The starting design was a 90-residue minibinder that lay with its first two helices against the target, a phage integrase central domain-containing protein from Enterobacterales.

Target sequence: MAQQRATEKTARSPEKCFKSVALDWHQNNRIWSENHAVRLLASMNNHIFPVLGHLSITELKTHHFTALLKGTEAKGLLEVASRTRQHLCNIIRHAVHQGLIEITRY

Starting binder: SAGEERERERKRLRAEGLIRFVLLIDIDEARAGRSRAYSPAQRANHKRKRERYTRAFRRALRYSRSPRVKAAARENLGLIAELNRLVAAE

In silico complex, binder last:
């Protein structure tokens, strides 16, 4: 309870964290079977969000992704790493499409 | 101001780096034959996004004052060209 209050008190950032963006992407894929959607969410909860979920989309850099993927591969979880790469790409494309990652304007 | 220009450069380099990550993974997937698993609609969507990236990076080459931003844009255009070749060869 004290941890929740401290987190709530310091959480000025946001709706724009990596987890929030990933969940928006996941919800926008309504054509998936229910079983696929559940497994995908579980995979992100197990393998992505503990490492990346709290990061602001404006602080995200490629070394965060490569560090995550190296860690997953070091555990021998090569299929998980392969799926995680695909999920990260889809989330980033989603973030660019939503304007959360601005590609240069001139 | 100089501070505003430096911040714009940082944001551009970060965005270019994230797009490079996506392009490299897409190239790996195409070389492995896994891009064929996408639906025609998904492939069309990916192509439209690559075209948007192409336009942005060409404008960076033309208008950016930052050699680093230009170098990153040039690299990404090369990756897009390679990805387009791989996808067309399907």
């Amino acid at each position: 309870m004290a941890q929740q209050r401290a987190t709530e008190k310091t959480a000025r950032s946001p709706e724009k964290c990596f987890k929030s963006v990933a969940l928006d992407w996941h919800q926008n894929n309504r054509i998936w079977s229910e079983n696929h959607a559940v497994r995908l969410l579980a995979s992100m909860n197990n393998h992505i969000f503990p490492v990346l979920g709290h990061l602001s989309i404006t602080e995200l850099k490629t070394h965060h992704f490569t560090a995550l993927l190296k860690g997953t591969e070091a555990k021998g979880l090569l299929e998980v790493a392969s799926r995680t790469r695909q999920h990260l790409c889809n989330i980033i494309r989603h973030a660019v499409h939503q304007g959360l990652i601005e590609i240069t304007r001139y | 101001s100089a501070g505003e220009e430096r911040e714009r450069e940082r944001k551009r380099l970060r965005a270019e780096g994230l797009i490079r990550f996506v392009l490299l993974i897409d190239i790996d997937e195409a070389r492995a034959g896994r891009s064929r698993a996408y639906s025609p609609a998904q492939r069309a969507n990916h192509k439209r996004k690559r075209e948007r990236y192409t336009r942005a990076f060409r404008r960076a080459l033309r208008y950016s004052r930052s050699p680093r931003v230009k170098a990153a844009a040039r690299e990404n255009l090369g990756l897009i060209a390679e990805l387009n070749r791989l996808v067309a060869a399907e």

The structures and binding outcomes described here were all computed, with no experimental measurement behind them.

On binder helix 1, Leu18, Phe21, Val22 and Ile25 covered a largely nonpolar patch including target Phe65, Leu88, Cys89 and Ile92. Helix 2 ran past target Arg93 and His97 to the loop bearing Ile103 and Tyr106.

## Step 1: Gly17 and Arg59

The binder was modified through Gly17 to Val and Arg59 to Tyr, and its predicted affinity fell sharply. Gly17, on helix 1, had grazed target Thr62, while Arg59, on helix 2, had rested against target Tyr106 and hydrogen-bonded to its backbone. The variant could not be placed reliably, so crowding by valine or loss of that bond remained conjecture.

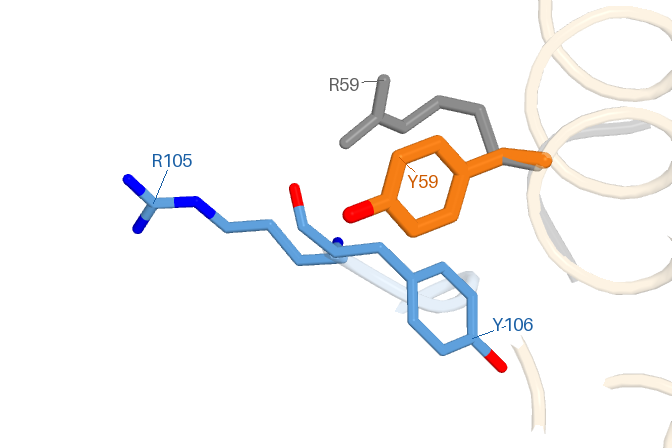
Arg59 to Tyr, overlaid on the earlier pose, with the old side chain gray, the new one orange, and target Arg105 and Tyr106 blue. Only one of the repeated predictions is pictured each time, with dashes for its possible hydrogen bonds; a bond that most other predictions lack is treated as absent in the text.

## Step 2: Tyr53 and Phe57

With Tyr53 to Gln and Phe57 to Ala installed, the design was predicted to be a far inferior binder. Tyr53 had leaned on target Ile103, whereas Phe57 had no lasting target contact. No dependable pose emerged. Removing both rings from helix 2 may have cost packing within the binder as well as at the interface.

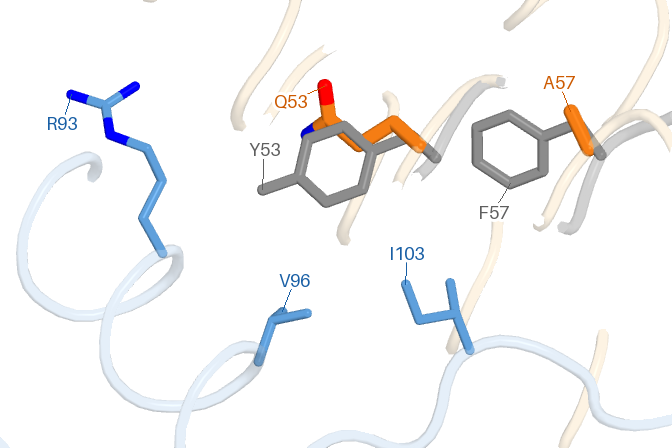
Tyr53 to Gln and Phe57 to Ala, overlaid on the earlier pose near target Arg93, Val96 and Ile103.

## Step 3: Arg34 and Ala56

Arg34 to Trp and Ala56 to Thr greatly weakened modelled binding. Loop residue 34 lost its faint touch on target Gln86, while Thr56 met target Ile103 as alanine had. Binder Ala15 and Phe57 also settled against Ile103, and Phe21 left target Leu88. These modest changes did not explain so large a loss.

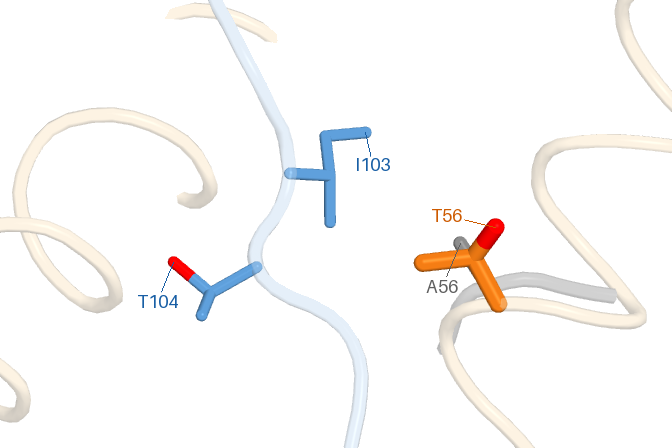
Ala56 to Thr beside target Ile103 and Thr104.

## Step 4: Arg12 and Leu18

In this binder, Arg12 to Leu and Leu18 to Ile severely reduced predicted binding. Arg12 had hydrogen-bonded to target Tyr106, and Leu18 had nestled among target Lys61, Phe65 and Ile101. The variant's placement was uncertain. A leucine side chain cannot hydrogen-bond, and isoleucine branches nearer the backbone, so either substitution could have contributed.

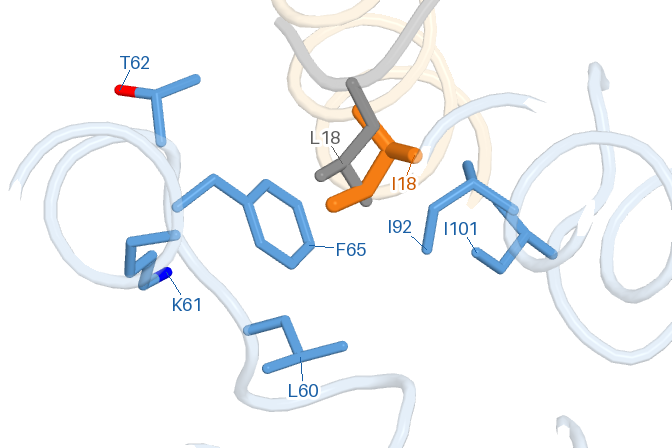
Leu18 to Ile among target Lys61, Phe65, Ile92 and Ile101.

## Step 5: Ala15 and Val22

The variant with Ala15 to Thr and Val22 to Asn was predicted to perform worse than the best design so far. Position 15 lost its light touch on target Ile101 and Glu102. Val22 had fitted against target Cys89, Ile92 and Arg93, but Asn22 hydrogen-bonded to target Arg85 in a different pose. A polar amide probably suited valine's nonpolar site poorly.

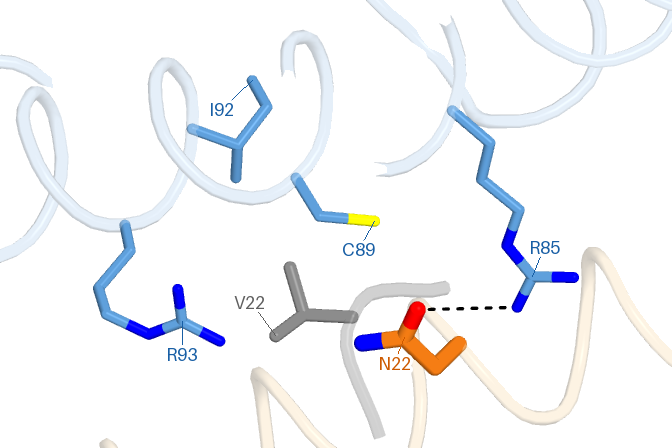
Val22 to Asn with target Arg85, Cys89, Ile92 and Arg93.

## Step 6: Arg12 and Ala15

In the calculations, Arg12 to Pro and Ala15 to Thr appeared to compromise binding badly. The pose shifted, taking position 12 from target Thr104 and Tyr106 to Lys61. Thr15 gained a hydrogen bond to the backbone of target Glu102, but binder Arg14 lost those to target Ile57 and Leu60. Proline, lacking a backbone amide hydrogen, may have distorted helix 1.

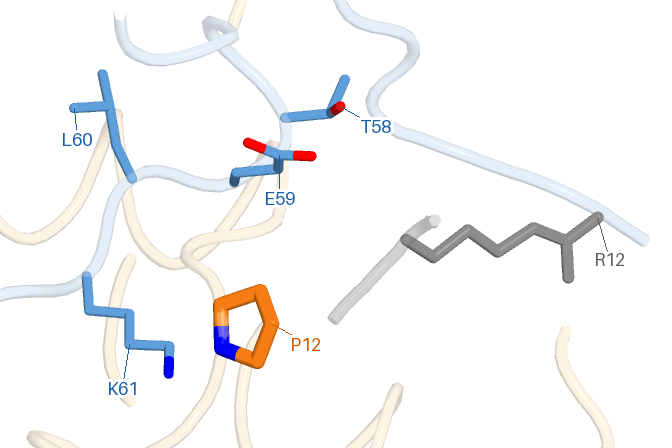
Arg12 to Pro near target Thr58 through Lys61, with the old binder overlaid on the new pose.

## Step 7: Arg12 and Tyr53

Through Arg12 to Lys and Tyr53 to Gln, predicted affinity fell steeply. Lys12 only brushed the target loop, without arginine's hydrogen bond to Tyr106, and Gln53 scarcely reached target Ile103. Both substitutions apparently loosened the hold on this loop, although the positive charge was conserved.

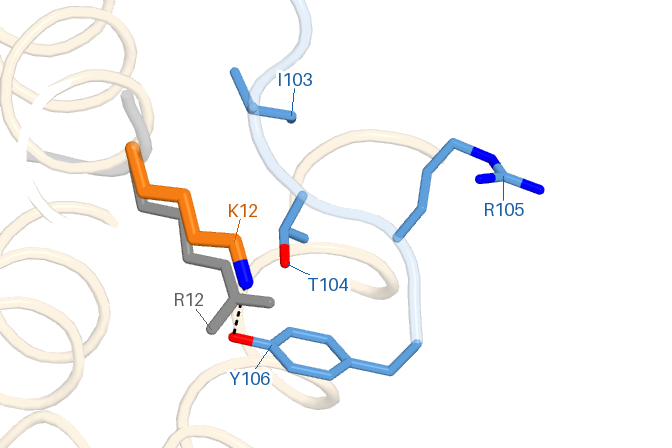
Arg12 to Lys beside target Ile103 through Tyr106.

## Step 8: Arg34 and Ser64

With Arg34 to Glu and Ser64 to Thr in its loops, the design was modelled as a much poorer binder. Glu34 gave up a marginal contact with target Gln86, and Thr64 kept serine's contact with target Tyr106. The contacts offered no clear explanation.

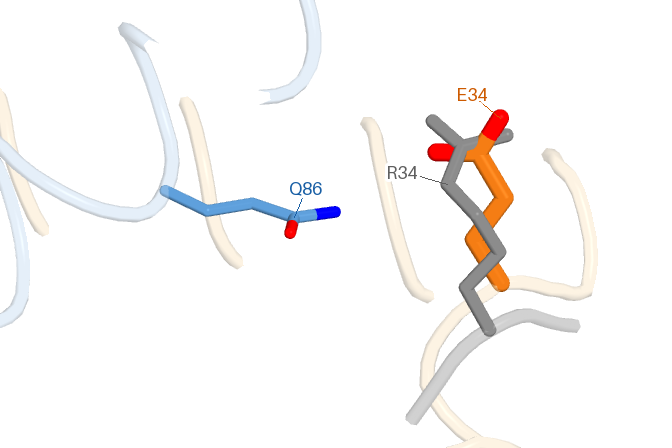
Arg34 to Glu near target Gln86.

## Step 9: Val22 and Ala56

Val22 to Phe and Ala56 to Leu markedly weakened computed binding. In a different pose, Phe22 kept target Cys89 and Ile92 but exchanged Arg93 for Leu88, while Leu56 lost alanine's contact with target Ile103. The larger side chains may not have fitted the original arrangement.

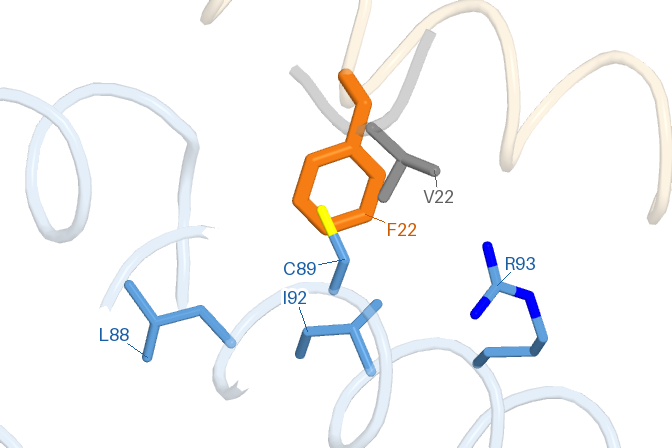
Val22 to Phe among target Leu88, Cys89, Ile92 and Arg93.

## Step 10: Arg12 and Arg14

In this binder, Arg12 to Asn and Arg14 to Ala reduced predicted binding. Asn12 hydrogen-bonded to target Thr104 and Tyr106, perhaps partly replacing arginine. Ala14, however, lost the hydrogen bonds to the target backbone at Ile57, Thr58 and Leu60, which a methyl group cannot supply.

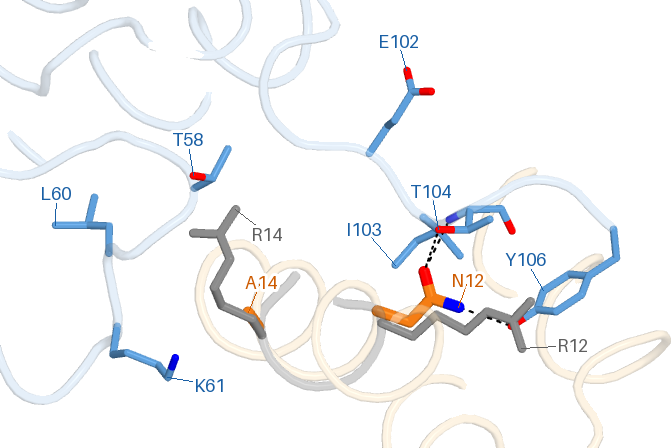
Arg12 to Asn and Arg14 to Ala with target Thr58, Leu60, Thr104 and Tyr106.

## Step 11: Asp26 and Tyr63

The variant with Asp26 to Gln and Tyr63 to Val was expected to perform far worse than the best design so far, still the original. Asp26 had formed a salt bridge with target Arg93, and Tyr63 had lain against target Tyr106. No trustworthy pose resulted, and losing either the charge or the aromatic ring could have mattered.

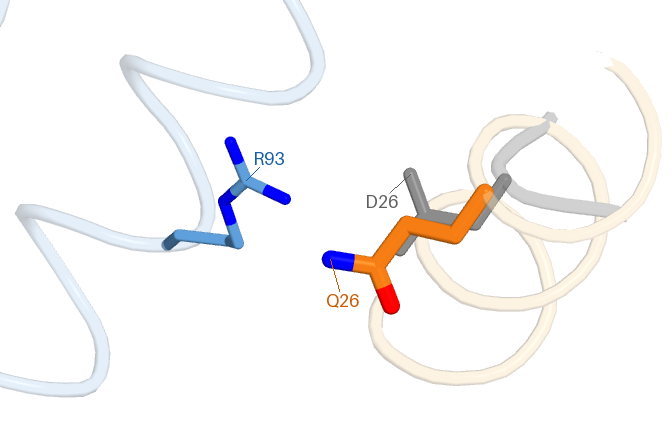
Asp26 to Gln opposite target Arg93.

## Step 12: Asn45 and Arg52

In the calculations, Asn45 to Ser and Arg52 to Ile appeared to boost binding, and both helix 2 substitutions were carried forward. Position 45 had no stable target contact before or after. Arg52 had skimmed target Val96, His97 and Ile103, and Ile52 skimmed only Ile103. Binder Gln42 newly met target Ile31, suggesting an indirect benefit that the substituted residues' own contacts did not explain.

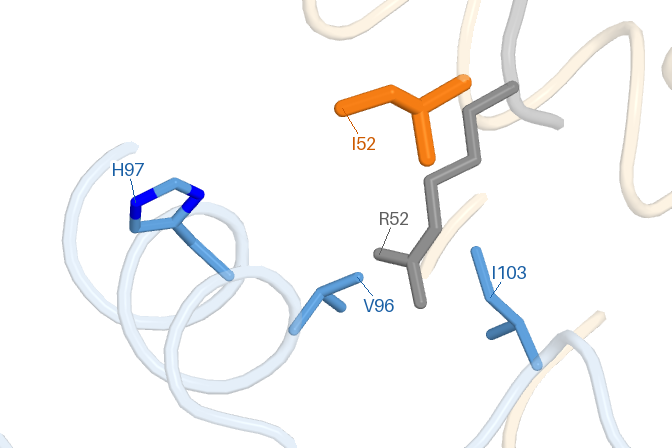
Arg52 to Ile near target Val96, His97 and Ile103.

## Step 13: Phe21 and Glu29

The binder was modified through Phe21 to Tyr and Glu29 to Thr, and its predicted affinity rose. Tyr21 stayed against target Phe65 and Leu88, traded Leu69 for Cys89, and hydrogen-bonded to the backbone of target Arg85. Tyrosine thus seemed to add a polar anchor while preserving aromatic packing. Thr29 retained glutamate's hydrogen bond to target Gln86, and binder Tyr38 gained bonds to target Gln86 and Asn90. Both substitutions were kept, though neither could be credited alone.

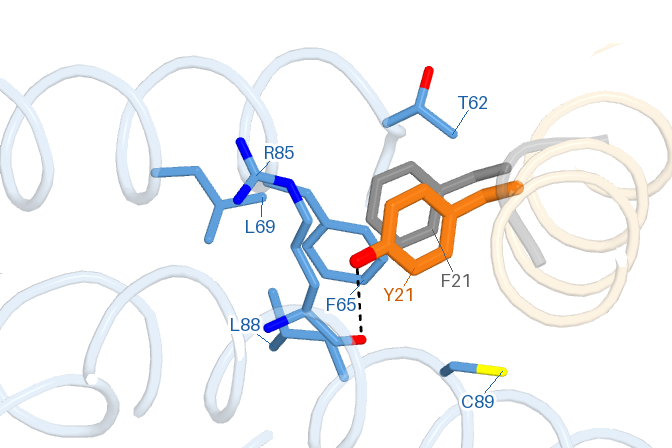
Phe21 to Tyr among target Phe65, Leu69, Arg85, Leu88 and Cys89.

## Step 14: Ala15 and Arg59

With Ala15 to Ile and Arg59 to Met installed, the updated design became a far inferior binder in the prediction. Previously glancing contacts grew firmer, Ile15 on target Ile103 and Met59 on target Tyr106. Yet binder Tyr21 lost its bond to target Arg85, and Leu18 left target Ile101. Closer local packing may have disturbed the fit elsewhere.

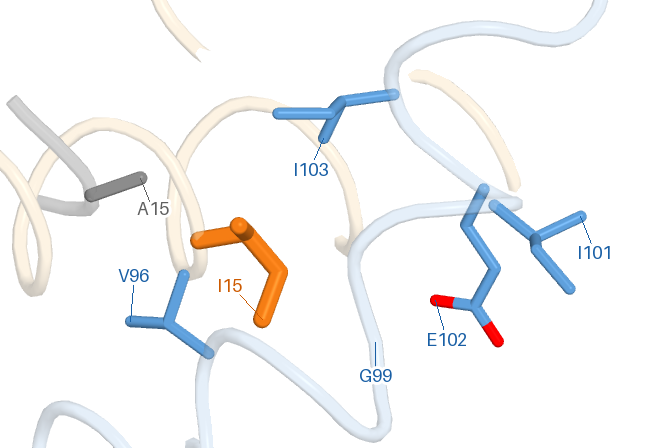
Ala15 to Ile near target Val96, Ile101, Glu102 and Ile103.

## Step 15: Asp26 and Ala60

Asp26 to Trp and Ala60 to Tyr drastically weakened predicted binding, leaving no reliable pose. Tryptophan removed the charge that had paired with target Arg93, and tyrosine added bulk where alanine already touched target Tyr106. Both were plausible causes.

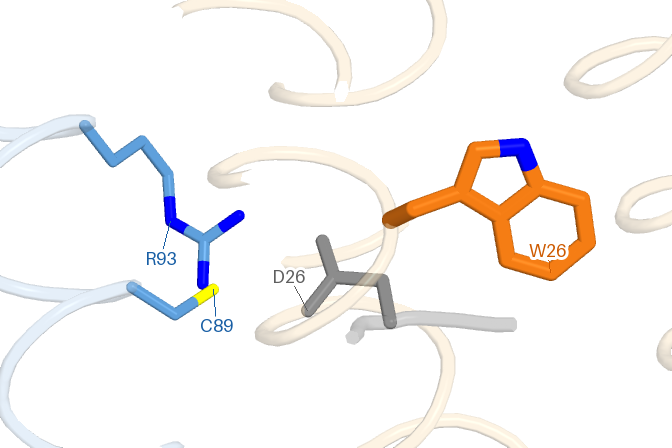
Asp26 to Trp, overlaid on the earlier pose beside target Cys89 and Arg93.

## Step 16: Lys49 and Tyr53

In this binder, Lys49 to Tyr and Tyr53 to Trp did not appreciably alter predicted binding, and they were not retained. Position 49 kept target His97 and exchanged Arg93 for Val96, while Trp53 kept target Ile103 and added Val96. This stretch of the target apparently tolerated large aromatic rings.

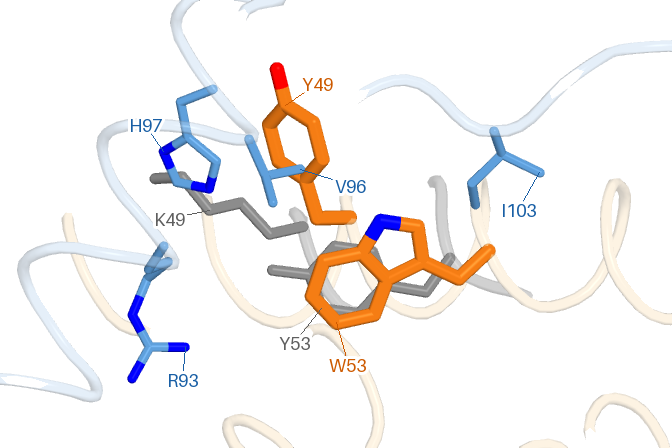
Lys49 to Tyr and Tyr53 to Trp against target Arg93, Val96, His97 and Ile103.

## Step 17: Val22 and Arg59

The variant with Val22 to Phe and Arg59 to Lys was predicted to perform far worse than the best design so far. Phe22 added target Phe65 and Leu88 to valine's partners, and Lys59 settled on target Tyr106, but binder Arg14 lost its bond to target Ile57, and Leu18 left target Ile92. As in step 9, the ring may have been too bulky.

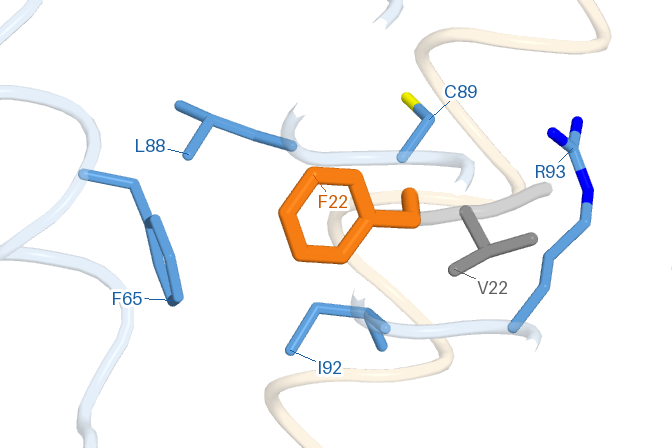
Val22 to Phe among target Phe65, Leu88, Cys89 and Ile92.

## Step 18: Arg12 and Arg14

In the calculations, Arg12 to Leu and Arg14 to Gly appeared to compromise binding severely. Arg12 had by now bonded to the target backbone at Arg105, and Arg14 at Ile57, Thr58 and Leu60. Neither replacement held on to the target, and the pose shifted, suggesting that the arginines had tethered this end of helix 1.

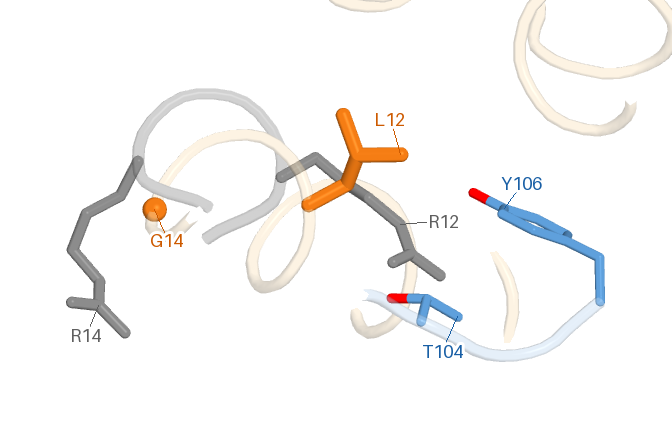
Arg12 to Leu and Arg14 to Gly with target Thr104 and Tyr106, the old binder overlaid on the new pose.

## What the predictions favored

The best design overall came from step 13 and carried Phe21 to Tyr, Glu29 to Thr, Asn45 to Ser and Arg52 to Ile. It was predicted to bind far better than the start, with a confidently modelled interface.

Final binder: SAGEERERERKRLRAEGLIRYVLLIDIDTARAGRSRAYSPAQRASHKRKREIYTRAFRRALRYSRSPRVKAAARENLGLIAELNRLVAAE

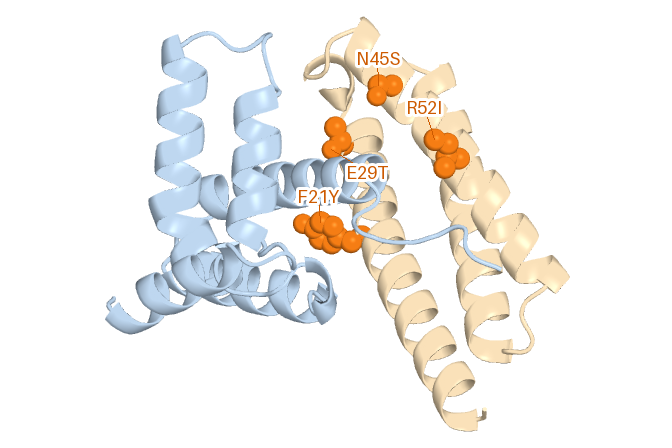
The final complex, with the target pale blue, the binder pale orange, and side chains that differ from the start as orange spheres.

Because substitutions came in pairs, preferences at single positions remained inferences. The predictions favored a nonpolar face on binder helix 1, made of Leu18, a compact Val22 and Ile25, with Tyr21 supplying both a ring and a hydrogen bond. Around it they favored polar anchors: arginines at 12 and 14 for the target backbone, an acid at 26 for target Arg93, and Thr29 and Tyr38 for target Gln86. On helix 2, they favored an aromatic residue at 53 against target Ile103 and small side chains at 56 and 60. They disfavored designs that removed the anchors, put proline in helix 1, made position 22 polar or bulky, or enlarged the alanines at 15, 56 and 60.